The target is a VOC family protein from Parvularculaceae.

Target sequence: MNDSPAAGAARKRPNMRLEHVNIVVTAIEPTVRFVTAAFPGWRVRGRGNEPFAGMAREWVHVGDDDNYLALTAYDLPPERKGAARDLKSPAPGLAHVGFEVADIDAVVARLRSAGFEPDKWGADHPFRRNVYFLDGEGLEFEFVEYASDDPAEKNSYAQ

Starting antibody Fv, heavy-chain then light-chain, each numbered sequentially along the chain as shown: VH: QVQLQQSGAELMKPGASVKISCKATGYTITDDFIEWVKQRPGHGLEWIGEIFPGSGLTNYNEKFKGKATFTADTSSNTAYMQLSSLTSEDSAVYYCARVPLGSGFKIDYWGQGTSVTVSS VL: DIKMTQSPSSMYASLGERVTITCKASQDISGYLSWFQQKPGKSPKTLIYRANKLLDGVPSRFSGSGSGQDYSLTISSLEYEDMGIYYCLQLGSLPYTFGSGTKLEIK

The two are predicted to dock like this:
Amino acid sequence: MNDSPAAGAARKRPNMRLEHVNIVVTAIEPTVRFVTAAFPGWRVRGRGNEPFAGMAREWVHVGDDDNYLALTAYDLPPERKGAARDLKSPAPGLAHVGFEVADIDAVVARLRSAGFEPDKWGADHPFRRNVYFLDGEGLEFEFVEYASDDPAEKNSYAQ
Amino acid sequence: QVQLQQSGAELMKPGASVKISCKATGYTITDDFIEWVKQRPGHGLEWIGEIFPGSGLTNYNEKFKGKATFTADTSSNTAYMQLSSLTSEDSAVYYCARVPLGSGFKIDYWGQGTSVTVSS
Amino acid sequence: DIKMTQSPSSMYASLGERVTITCKASQDISGYLSWFQQKPGKSPKTLIYRANKLLDGVPSRFSGSGSGQDYSLTISSLEYEDMGIYYCLQLGSLPYTFGSGTKLEIK
């Protein structure tokens, strides 16, 4: 049902939501710069450096009070560094991270002001628009705006 | 060139407050952490805490909670530390230092230091 | 809080001598150890970060080593300008903590 919080109403806790994604990067700053340009309310929330599996690493959380990305960079010698994933490769791995946004044109405008250009736009759909960006670290991000709140329309796979 | 320029020496009375500035040139302070360090003569160095001016994120050494407060003014590219309720134990040289985000926790530049003297 | 035990507290060495200064952390700090030099009346100067990475402009006679809890700074051939106080700092766990310092004098 449609619950609009009034002053003093308790905040509802969903049964489940995607709390974060942790992405391994070669450098943290480019992705932080990208997502904070896209979302003005996003900021570095924390950092740390406790090791994982015996490997030294640095991590940050970037987001708002509710949503964030975790970014991890390992301190590895050059011969042990992995390459960024080839986004056109069929190899298993993360293709992109998608965000639902209220105003895709505003997101695009902010990203263009920060020096990023759309990589491609999604296929036509009667109830959504979506756009893809590369963040300068080799990660792909998708932004989606829906024109409907009806699940039958939002989740339509018919043309 | 990156440089951290701190405010000048302060002579203070017990119970007063003092605000030390750390002005950055050669980079934008919203990109990096600023560390604050205390050095008393003959007592070595103590980490007070840090601020990330781009978000206002702070981490304080518990020993200095309630004593030190970090702020930043991004329009003047300046970080600040305020010390409250001064006592003779606060007489020290105070440094700011930069840690670039994602640098491996590298302190790469230090300010020149600000001497605070609290008369007893 | 992680205690940093720095040794020695002071030392005398001759020009050209190999000098080693150590820091031991009370727990594993995963190589997040920096070394600083401080001359009288001056601010600290960073020499080494991440245990063994040399800052730009620092002479190659300085090197760092170690892992886990045990770290060292080595000056391969002491120069006159190397006199001063050396500090380690762990950046592996909040709050960050310094060693007590090593005063290096040339005899």
């Amino acid at each position: 049902m449609n619950d609009s919080p009034a002053a003093g109403a308790a905040r509802k806790r969903p049964n489940m939501r995607l709390e974060h994604v942790n992405i391994v990067v070669t450098a943290i700053e480019p992705t932080v710069r990208f997502v904070t340009a896209a979302f003005p309310g996003w900021r570095v929330r924390g950092r740390g450096n406790e090791p994982f599996a015996g490997m030294a690493r640095e991590w940050v959380h970037v987001g708002d009070d509710d949503n964030y990305l975790a970014l991890t960079a390992y301190d590895l010698p050059p011969e042990r560094k992995g390459a960024a994933r080839d986004l056109k490769s069929p190899a298993p791995g993360l293709a992109h991270v998608g965000f639902e946004v209220a105003d895709i044109d505003a997101v695009v405008a902010r990203l263009r002001s920060a020096g990023f250009e759309p990589d491609k736009w999604g296929a036509d759909h009667p109830f959504r628009r979506n756009v893809y960006f590369l963040d300068g670290e080799g990660l792909e991000f998708e932004f989606v705006e829906y024109a409907s709140d009806d699940p039958a329309e939002k989740n339509s796979y018919a043309q | 060139q990156v440089q951290l320029q701190q405010s000048g020496a302060e002579l203070m009375k017990p119970g007063a407050s003092v605000k030390i500035s750390c002005k950055a040139t050669g980079y934008t302070i919203t990109d990096d952490f600023i560390e604050w360090v205390k050095q008393r003569p003959g007592h070595g160095l103590e980490w007070i805490g840090e601020i990330f001016p781009g978000s206002g994120l702070t981490n304080y050494n518990e020993k200095f909670k309630g004593k030190a407060t970090f702020t930043a003014d991004t329009s003047s590219n300046t970080a600040y530390m305020q010390l409250s309720s001064l006592t003779s134990e606060d007489s020290a040289v105070y440094y700011c230092a930069r840690v670039p985000l994602g640098s491996g926790f590298k302190i790469d530049y230090w300010g020149q230091g600000t001497s605070v003297t609290v008369s007893s | 809080d992680i205690k940093m035990t720095q040794s020695p507290s002071s030392m005398y060495a001759s020009l050209g001598e190999r000098v080693t200064i150590t820091c031991k952390a009370s727990q594993d700090i995963s190589g997040y150890l920096s070394w600083f030099q401080q001359k009288p009346g001056k601010s600290p100067k960073t020499l080494i970060y991440r245990a063994n990475k040399l800052l730009d402009g620092v002479p190659s006679r300085f090197s760092g080593s170690g892992s886990g809890q045990d770290y060292s700074l080595t000056i391969s051939s002491l120069e006159y300008e190397d006199m001063g106080i050396y500090y380690c700092l762990q950046l592996g766990s909040l709050p960050y903590t310094f060693g007590s310092g090593t005063k290096l004098e040339i005899k």

The structures described here are computer models, and every effect on binding is a computed estimate that no experiment has tested.

## Design 1: heavy-chain p.Gly104Asn

This change to CDR-H3 of the starting antibody outperformed it in silico and became the incumbent. Gly104 had no side chain to offer, and its one contact was a hydrogen bond from its backbone to target Glu58. Asn104 kept that bond, and its side chain also rested against target Asp75. A likely reason for the gain is that a small, polar, uncharged side chain sits comfortably beside an acidic residue.

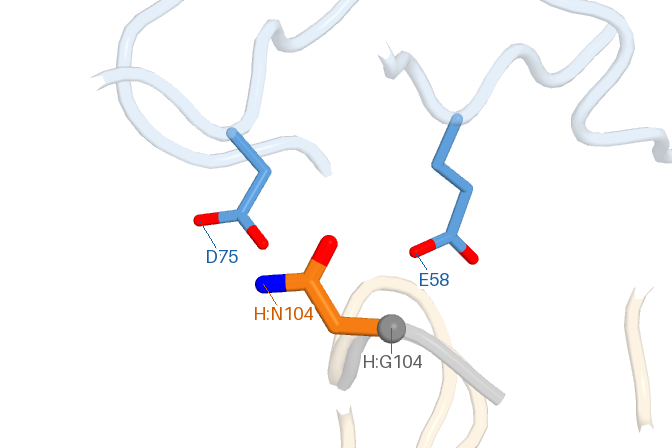
Heavy-chain p.Gly104Asn, with the old side chain in gray, the new one in orange, and target Glu58 and Asp75 in blue. Throughout, dashed lines are the polar contacts of just the one model drawn; only those that persist from model to model count as bonds in the text.

## Design 2: heavy-chain p.Phe33Asp

In CDR-H1, this change was predicted to weaken binding, so the incumbent with Asn104 stayed. Phe33 had lain against target Arg47, which also formed salt bridges with heavy-chain Glu35 and Glu50. Asp33 touched the same arginine and made a salt bridge of its own, but both of the older salt bridges disappeared, as did the contact between heavy-chain Leu57 and target Arg45. The new acid seems to have competed for Arg47 instead of adding to its hold.

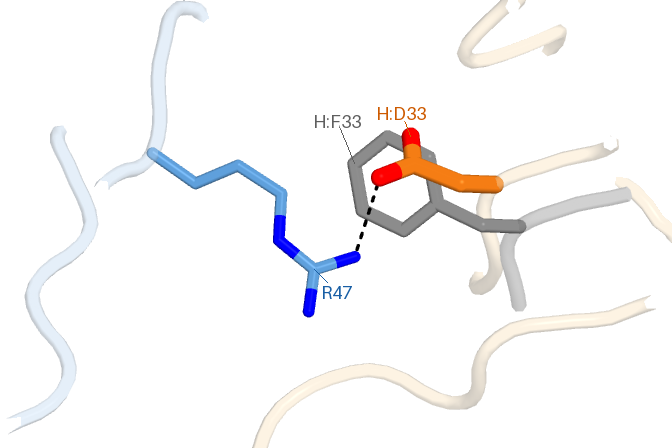
Heavy-chain p.Phe33Asp beside target Arg47.

## Design 3: heavy-chain p.Phe52Val

This CDR-H2 change outperformed the incumbent in silico and replaced it, joining Asn104. Phe52 had been in contact with target Val44, whereas the smaller Val52 only grazed it. The gains lay in CDR-H1: heavy-chain Thr30 met target Arg43, and the side chain of Asp31 touched Val44 and hydrogen-bonded to its backbone. Ser55 lost its contact with Arg43, and Leu57 its contact with target Gly46. Perhaps the smaller residue left room for CDR-H1 to come closer.

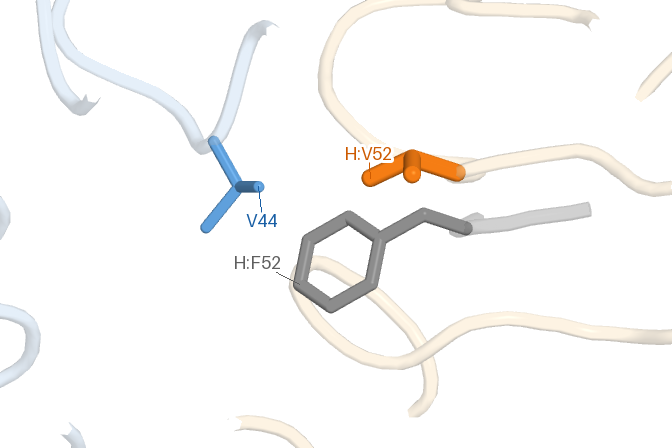
Heavy-chain p.Phe52Val beside target Val44.

## Design 4: heavy-chain p.Leu101Asn

Here the change was predicted to weaken binding greatly, and the incumbent was kept. Leu101, in CDR-H3, had nestled against target Glu29, Val32 and Val44. With Asn101 the model could not settle on a reliable arrangement of the complex, so no new contacts can be described. The probable cause is polarity: an amide is a poor replacement for a greasy side chain next to two valines.

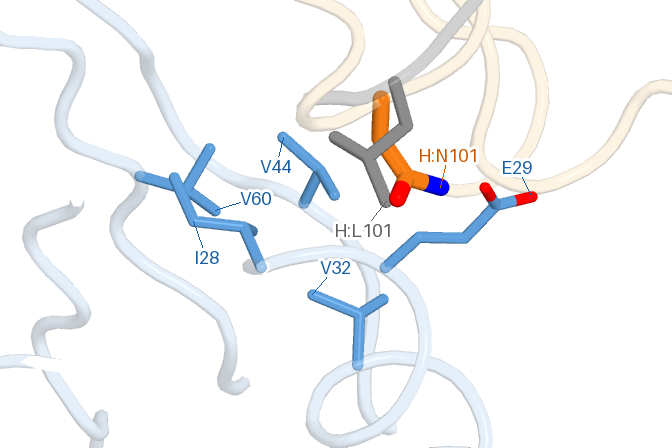
Heavy-chain p.Leu101Asn, with target Ile28, Glu29, Val32, Val44 and Val60.

## Design 5: heavy-chain p.Phe105Asn

Another CDR-H3 change, this one underperformed the incumbent by a wide margin in silico and was not carried forward. Phe105 had covered a broad patch of the target made up of Arg47, Gly48, Asn49 and Glu58. Once it became Asn105, the complex could no longer be modelled with any certainty. The smaller amide probably cannot cover the area that the aromatic ring did.

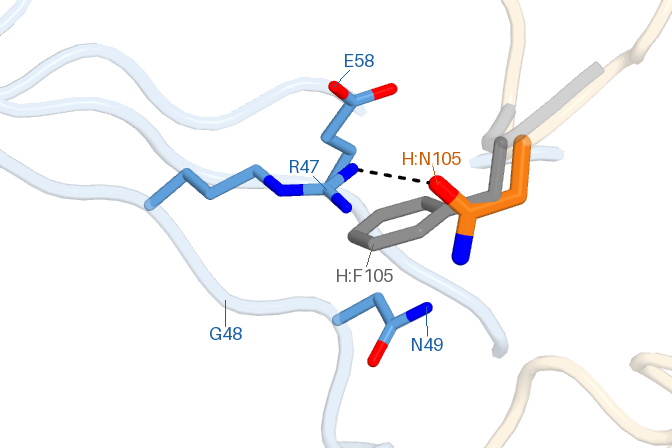
Heavy-chain p.Phe105Asn, with target Arg47, Gly48, Asn49 and Glu58.

## Design 6: heavy-chain p.Gly54Leu

Binding was predicted to weaken with this CDR-H2 change, and the incumbent stood. Gly54 had made only marginal contact with target Arg43, and Leu54 found no lasting partner on the target at all. Nearby, Ser55 regained its contact with Arg43, but Thr30 lost its own, and Asp31 gave up its hydrogen bond to the backbone of Val44. A bulky nonpolar side chain appears to gain little beside a charged arginine, and here it may have disturbed its neighbors.

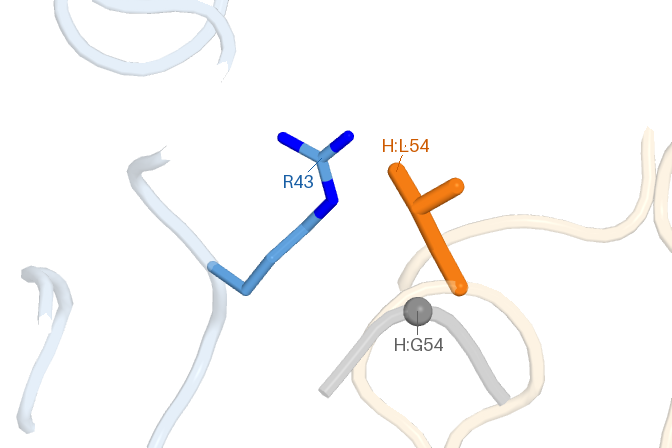
Heavy-chain p.Gly54Leu beside target Arg43.

## Design 7: heavy-chain p.Asn104His

This second change at position 104 performed about as well as the incumbent in silico, so Asn104 was retained. His104 preserved the backbone hydrogen bond to target Glu58 and the contact with Asp75, and reached target Ala73 as well. The backbone of heavy-chain Ser103 also gained a hydrogen bond to Glu58. The contacts do not explain why these additions brought no predicted benefit.

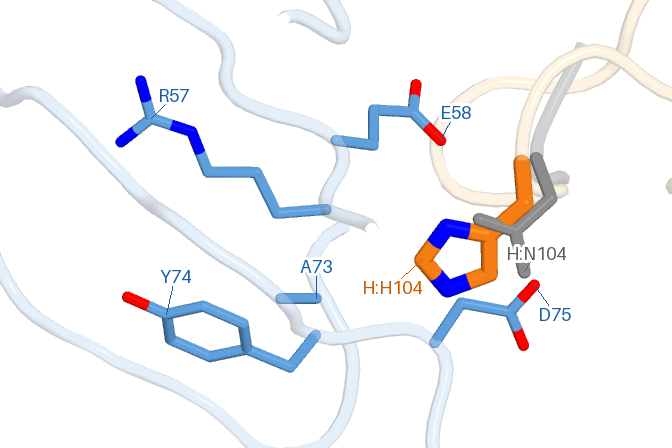
Heavy-chain p.Asn104His, with target Arg57, Glu58, Ala73, Tyr74 and Asp75.

## Design 8: heavy-chain p.Phe105Glu

A return to position 105 was predicted to weaken binding greatly, leaving the incumbent in place. The aromatic ring of Phe105 was again exchanged for a polar side chain, this time a charged one, and again the model gave no dependable placement. Glu105 could in principle have attracted target Arg47, but target Glu58 carries the same negative charge. As with Asn105, loss of the ring is the simplest explanation.

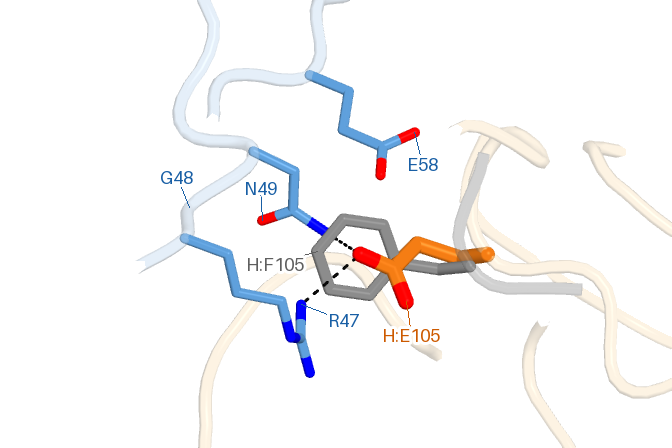
Heavy-chain p.Phe105Glu, with target Arg47, Gly48, Asn49 and Glu58.

## Design 9: heavy-chain p.Phe33Glu

Far behind the incumbent in silico, this change was dropped. In the incumbent, Phe33 touched both target Val44 and target Arg47. Glu33 left the complex without a trustworthy model, so it is unknown whether it would reach the arginine. Since heavy-chain Glu35 and Glu50 already pair with Arg47, a further acid was probably surplus, in keeping with the result for Asp33.

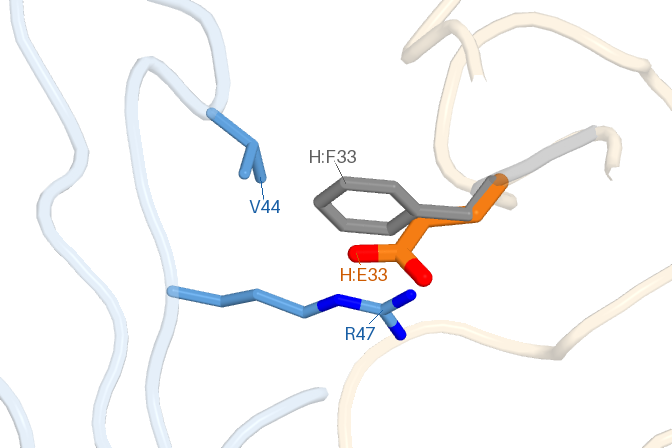
Heavy-chain p.Phe33Glu, laid onto the earlier design's pose, with target Val44 and Arg47.

## Design 10: heavy-chain p.Leu101Phe

This change, which kept position 101 nonpolar, was predicted to weaken binding, and the incumbent held. Phe101 touched the same three target residues as Leu101 (Glu29, Val32 and Val44), while heavy-chain Asp31 picked up a contact with target Arg43. Nothing in that list accounts for the poorer result. The larger ring may simply fit less well in the space that leucine filled.

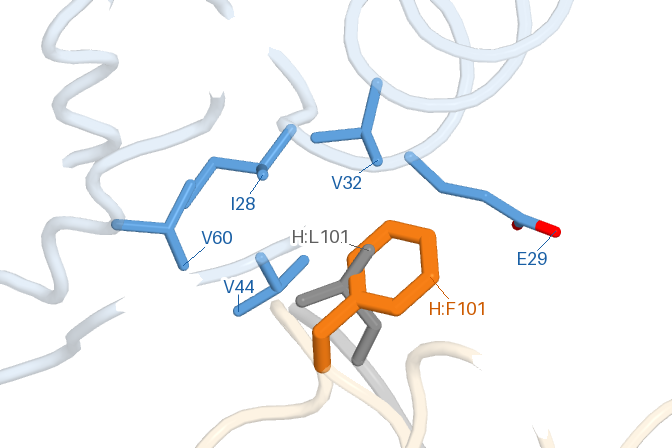
Heavy-chain p.Leu101Phe, with target Ile28, Glu29, Val32, Val44 and Val60.

## Design 11: heavy-chain p.Phe33Tyr

Although it adds only a hydroxyl group, this change underperformed the incumbent by a large margin in silico and was set aside. Tyr33 still lay against target Arg47, and its side chain formed a hydrogen bond to that residue's backbone, but the contact with target Val44 was gone. Keeping the aromatic ring was evidently not enough. The added polarity may be what this position tolerates poorly.

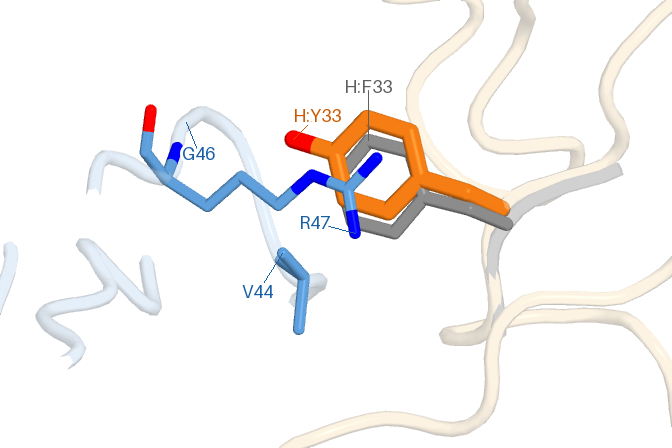
Heavy-chain p.Phe33Tyr, with target Val44, Gly46 and Arg47.

## Design 12: light-chain p.Gly92Leu

The only light-chain change, located in CDR-L3, came out level with the incumbent in silico, which therefore remained. Gly92 had made slight contact with target Asn49, and Leu92 lay against it more fully. The extra contact brought no predicted gain, perhaps because a nonpolar side chain has little to offer a polar asparagine.

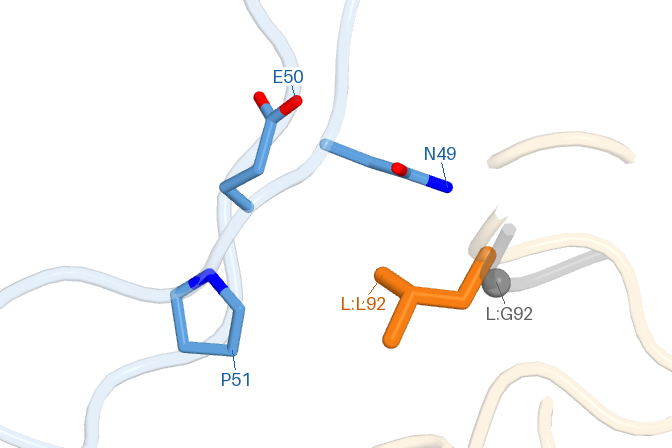
Light-chain p.Gly92Leu, with target Asn49, Glu50 and Pro51.

## Design 13: heavy-chain p.Ser103Ile

In CDR-H3, this change was predicted to weaken binding greatly, and the incumbent was unchanged. Ser103 had only brushed target Glu58. Ile103 gave a complex that could not be modelled reliably, so its contacts remain unknown. A bulkier, nonpolar side chain next to an acidic residue is a plausible source of the trouble.

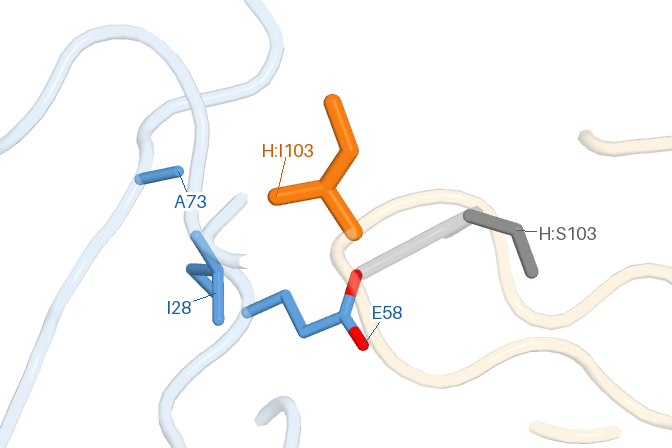
Heavy-chain p.Ser103Ile, laid onto the earlier design's pose, with target Ile28, Glu58 and Ala73.

## Design 14: heavy-chain p.Leu57Asn

This CDR-H2 change outperformed the incumbent in silico and took its place, alongside Asn104 and Val52. Leu57 had rested against target Arg45. Asn57 instead formed a hydrogen bond from its side chain to the backbone of Arg45, and heavy-chain Val52 made fuller contact with target Val44. A polar side chain that can hydrogen-bond probably suits this spot better than a greasy one beside a charged residue.

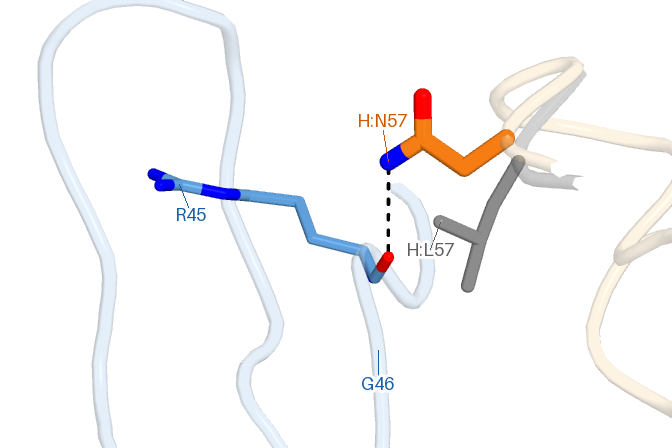
Heavy-chain p.Leu57Asn, with target Arg45 and Gly46.

## Design 15: heavy-chain p.Phe33Asn

Measured against the new incumbent, this change was predicted to weaken binding greatly and was not adopted. Phe33 had touched target Val44 and Arg47, while Asn33 hydrogen-bonded to Arg47. The backbones of heavy-chain Val99 and Pro100 also gained hydrogen bonds to Arg47, and that of Ser103 gained one to target Glu58. Against this, Glu35 and Glu50 both lost their salt bridges with Arg47, and Val52 lost its contact with Val44. Those lost charge pairs probably outweighed the new hydrogen bonds.

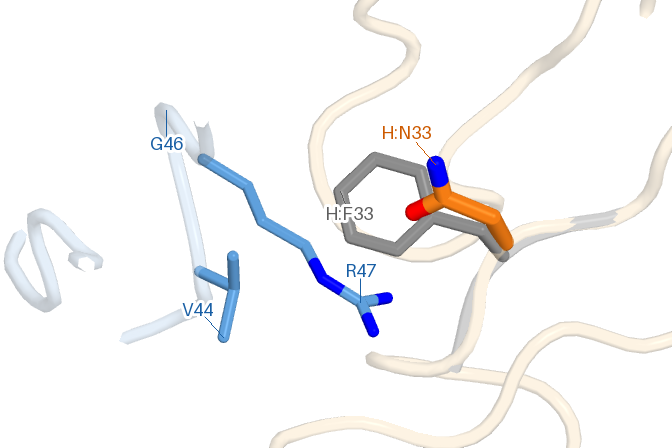
Heavy-chain p.Phe33Asn, with target Val44, Gly46 and Arg47.

## Final design

The best design overall was the one from Design 14, carrying heavy-chain p.Gly104Asn, p.Phe52Val and p.Leu57Asn. It far outperformed the starting antibody in silico, though its modelled interface earned only moderate confidence.

Final sequence: VH: QVQLQQSGAELMKPGASVKISCKATGYTITDDFIEWVKQRPGHGLEWIGEIVPGSGNTNYNEKFKGKATFTADTSSNTAYMQLSSLTSEDSAVYYCARVPLGSNFKIDYWGQGTSVTVSS VL: DIKMTQSPSSMYASLGERVTITCKASQDISGYLSWFQQKPGKSPKTLIYRANKLLDGVPSRFSGSGSGQDYSLTISSLEYEDMGIYYCLQLGSLPYTFGSGTKLEIK

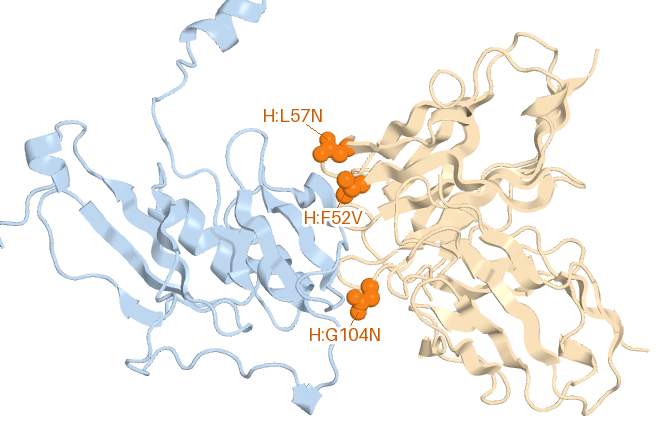
The whole final complex, with the target in pale blue, the binder in pale orange, and the side chains that differ from the start as orange spheres.

## What this target wants from a binder

The predictions favor a heavy-chain that surrounds target Arg47 with two acids and nonpolar aromatic rings. Glu35 and Glu50 supply the charge, though neither was varied. Phe33 should stay phenylalanine: Asp, Glu, Asn and even Tyr were all predicted to be worse. Phe105 also appears to need its ring, since Asn and Glu both fared far worse.

Position 101 favors leucine, which meets target Val32 and Val44. Phenylalanine was predicted to be worse there, and asparagine much worse. At position 52, valine was favored over phenylalanine.

Polar side chains are favored at the edges. Asn57 can hydrogen-bond to the backbone of target Arg45, and Asn104 sits well near target Asp75, where histidine did about equally well. Bulky nonpolar residues are best avoided at heavy-chain positions 54 and 103, judging from one change at each.

In the light-chain, Arg50 and Lys53 form salt bridges with target Asp75, and Tyr32 hydrogen-bonds to the backbone of target Arg57. These contacts look worth keeping but were never tested by a change. Filling position 92 with leucine made no predicted difference.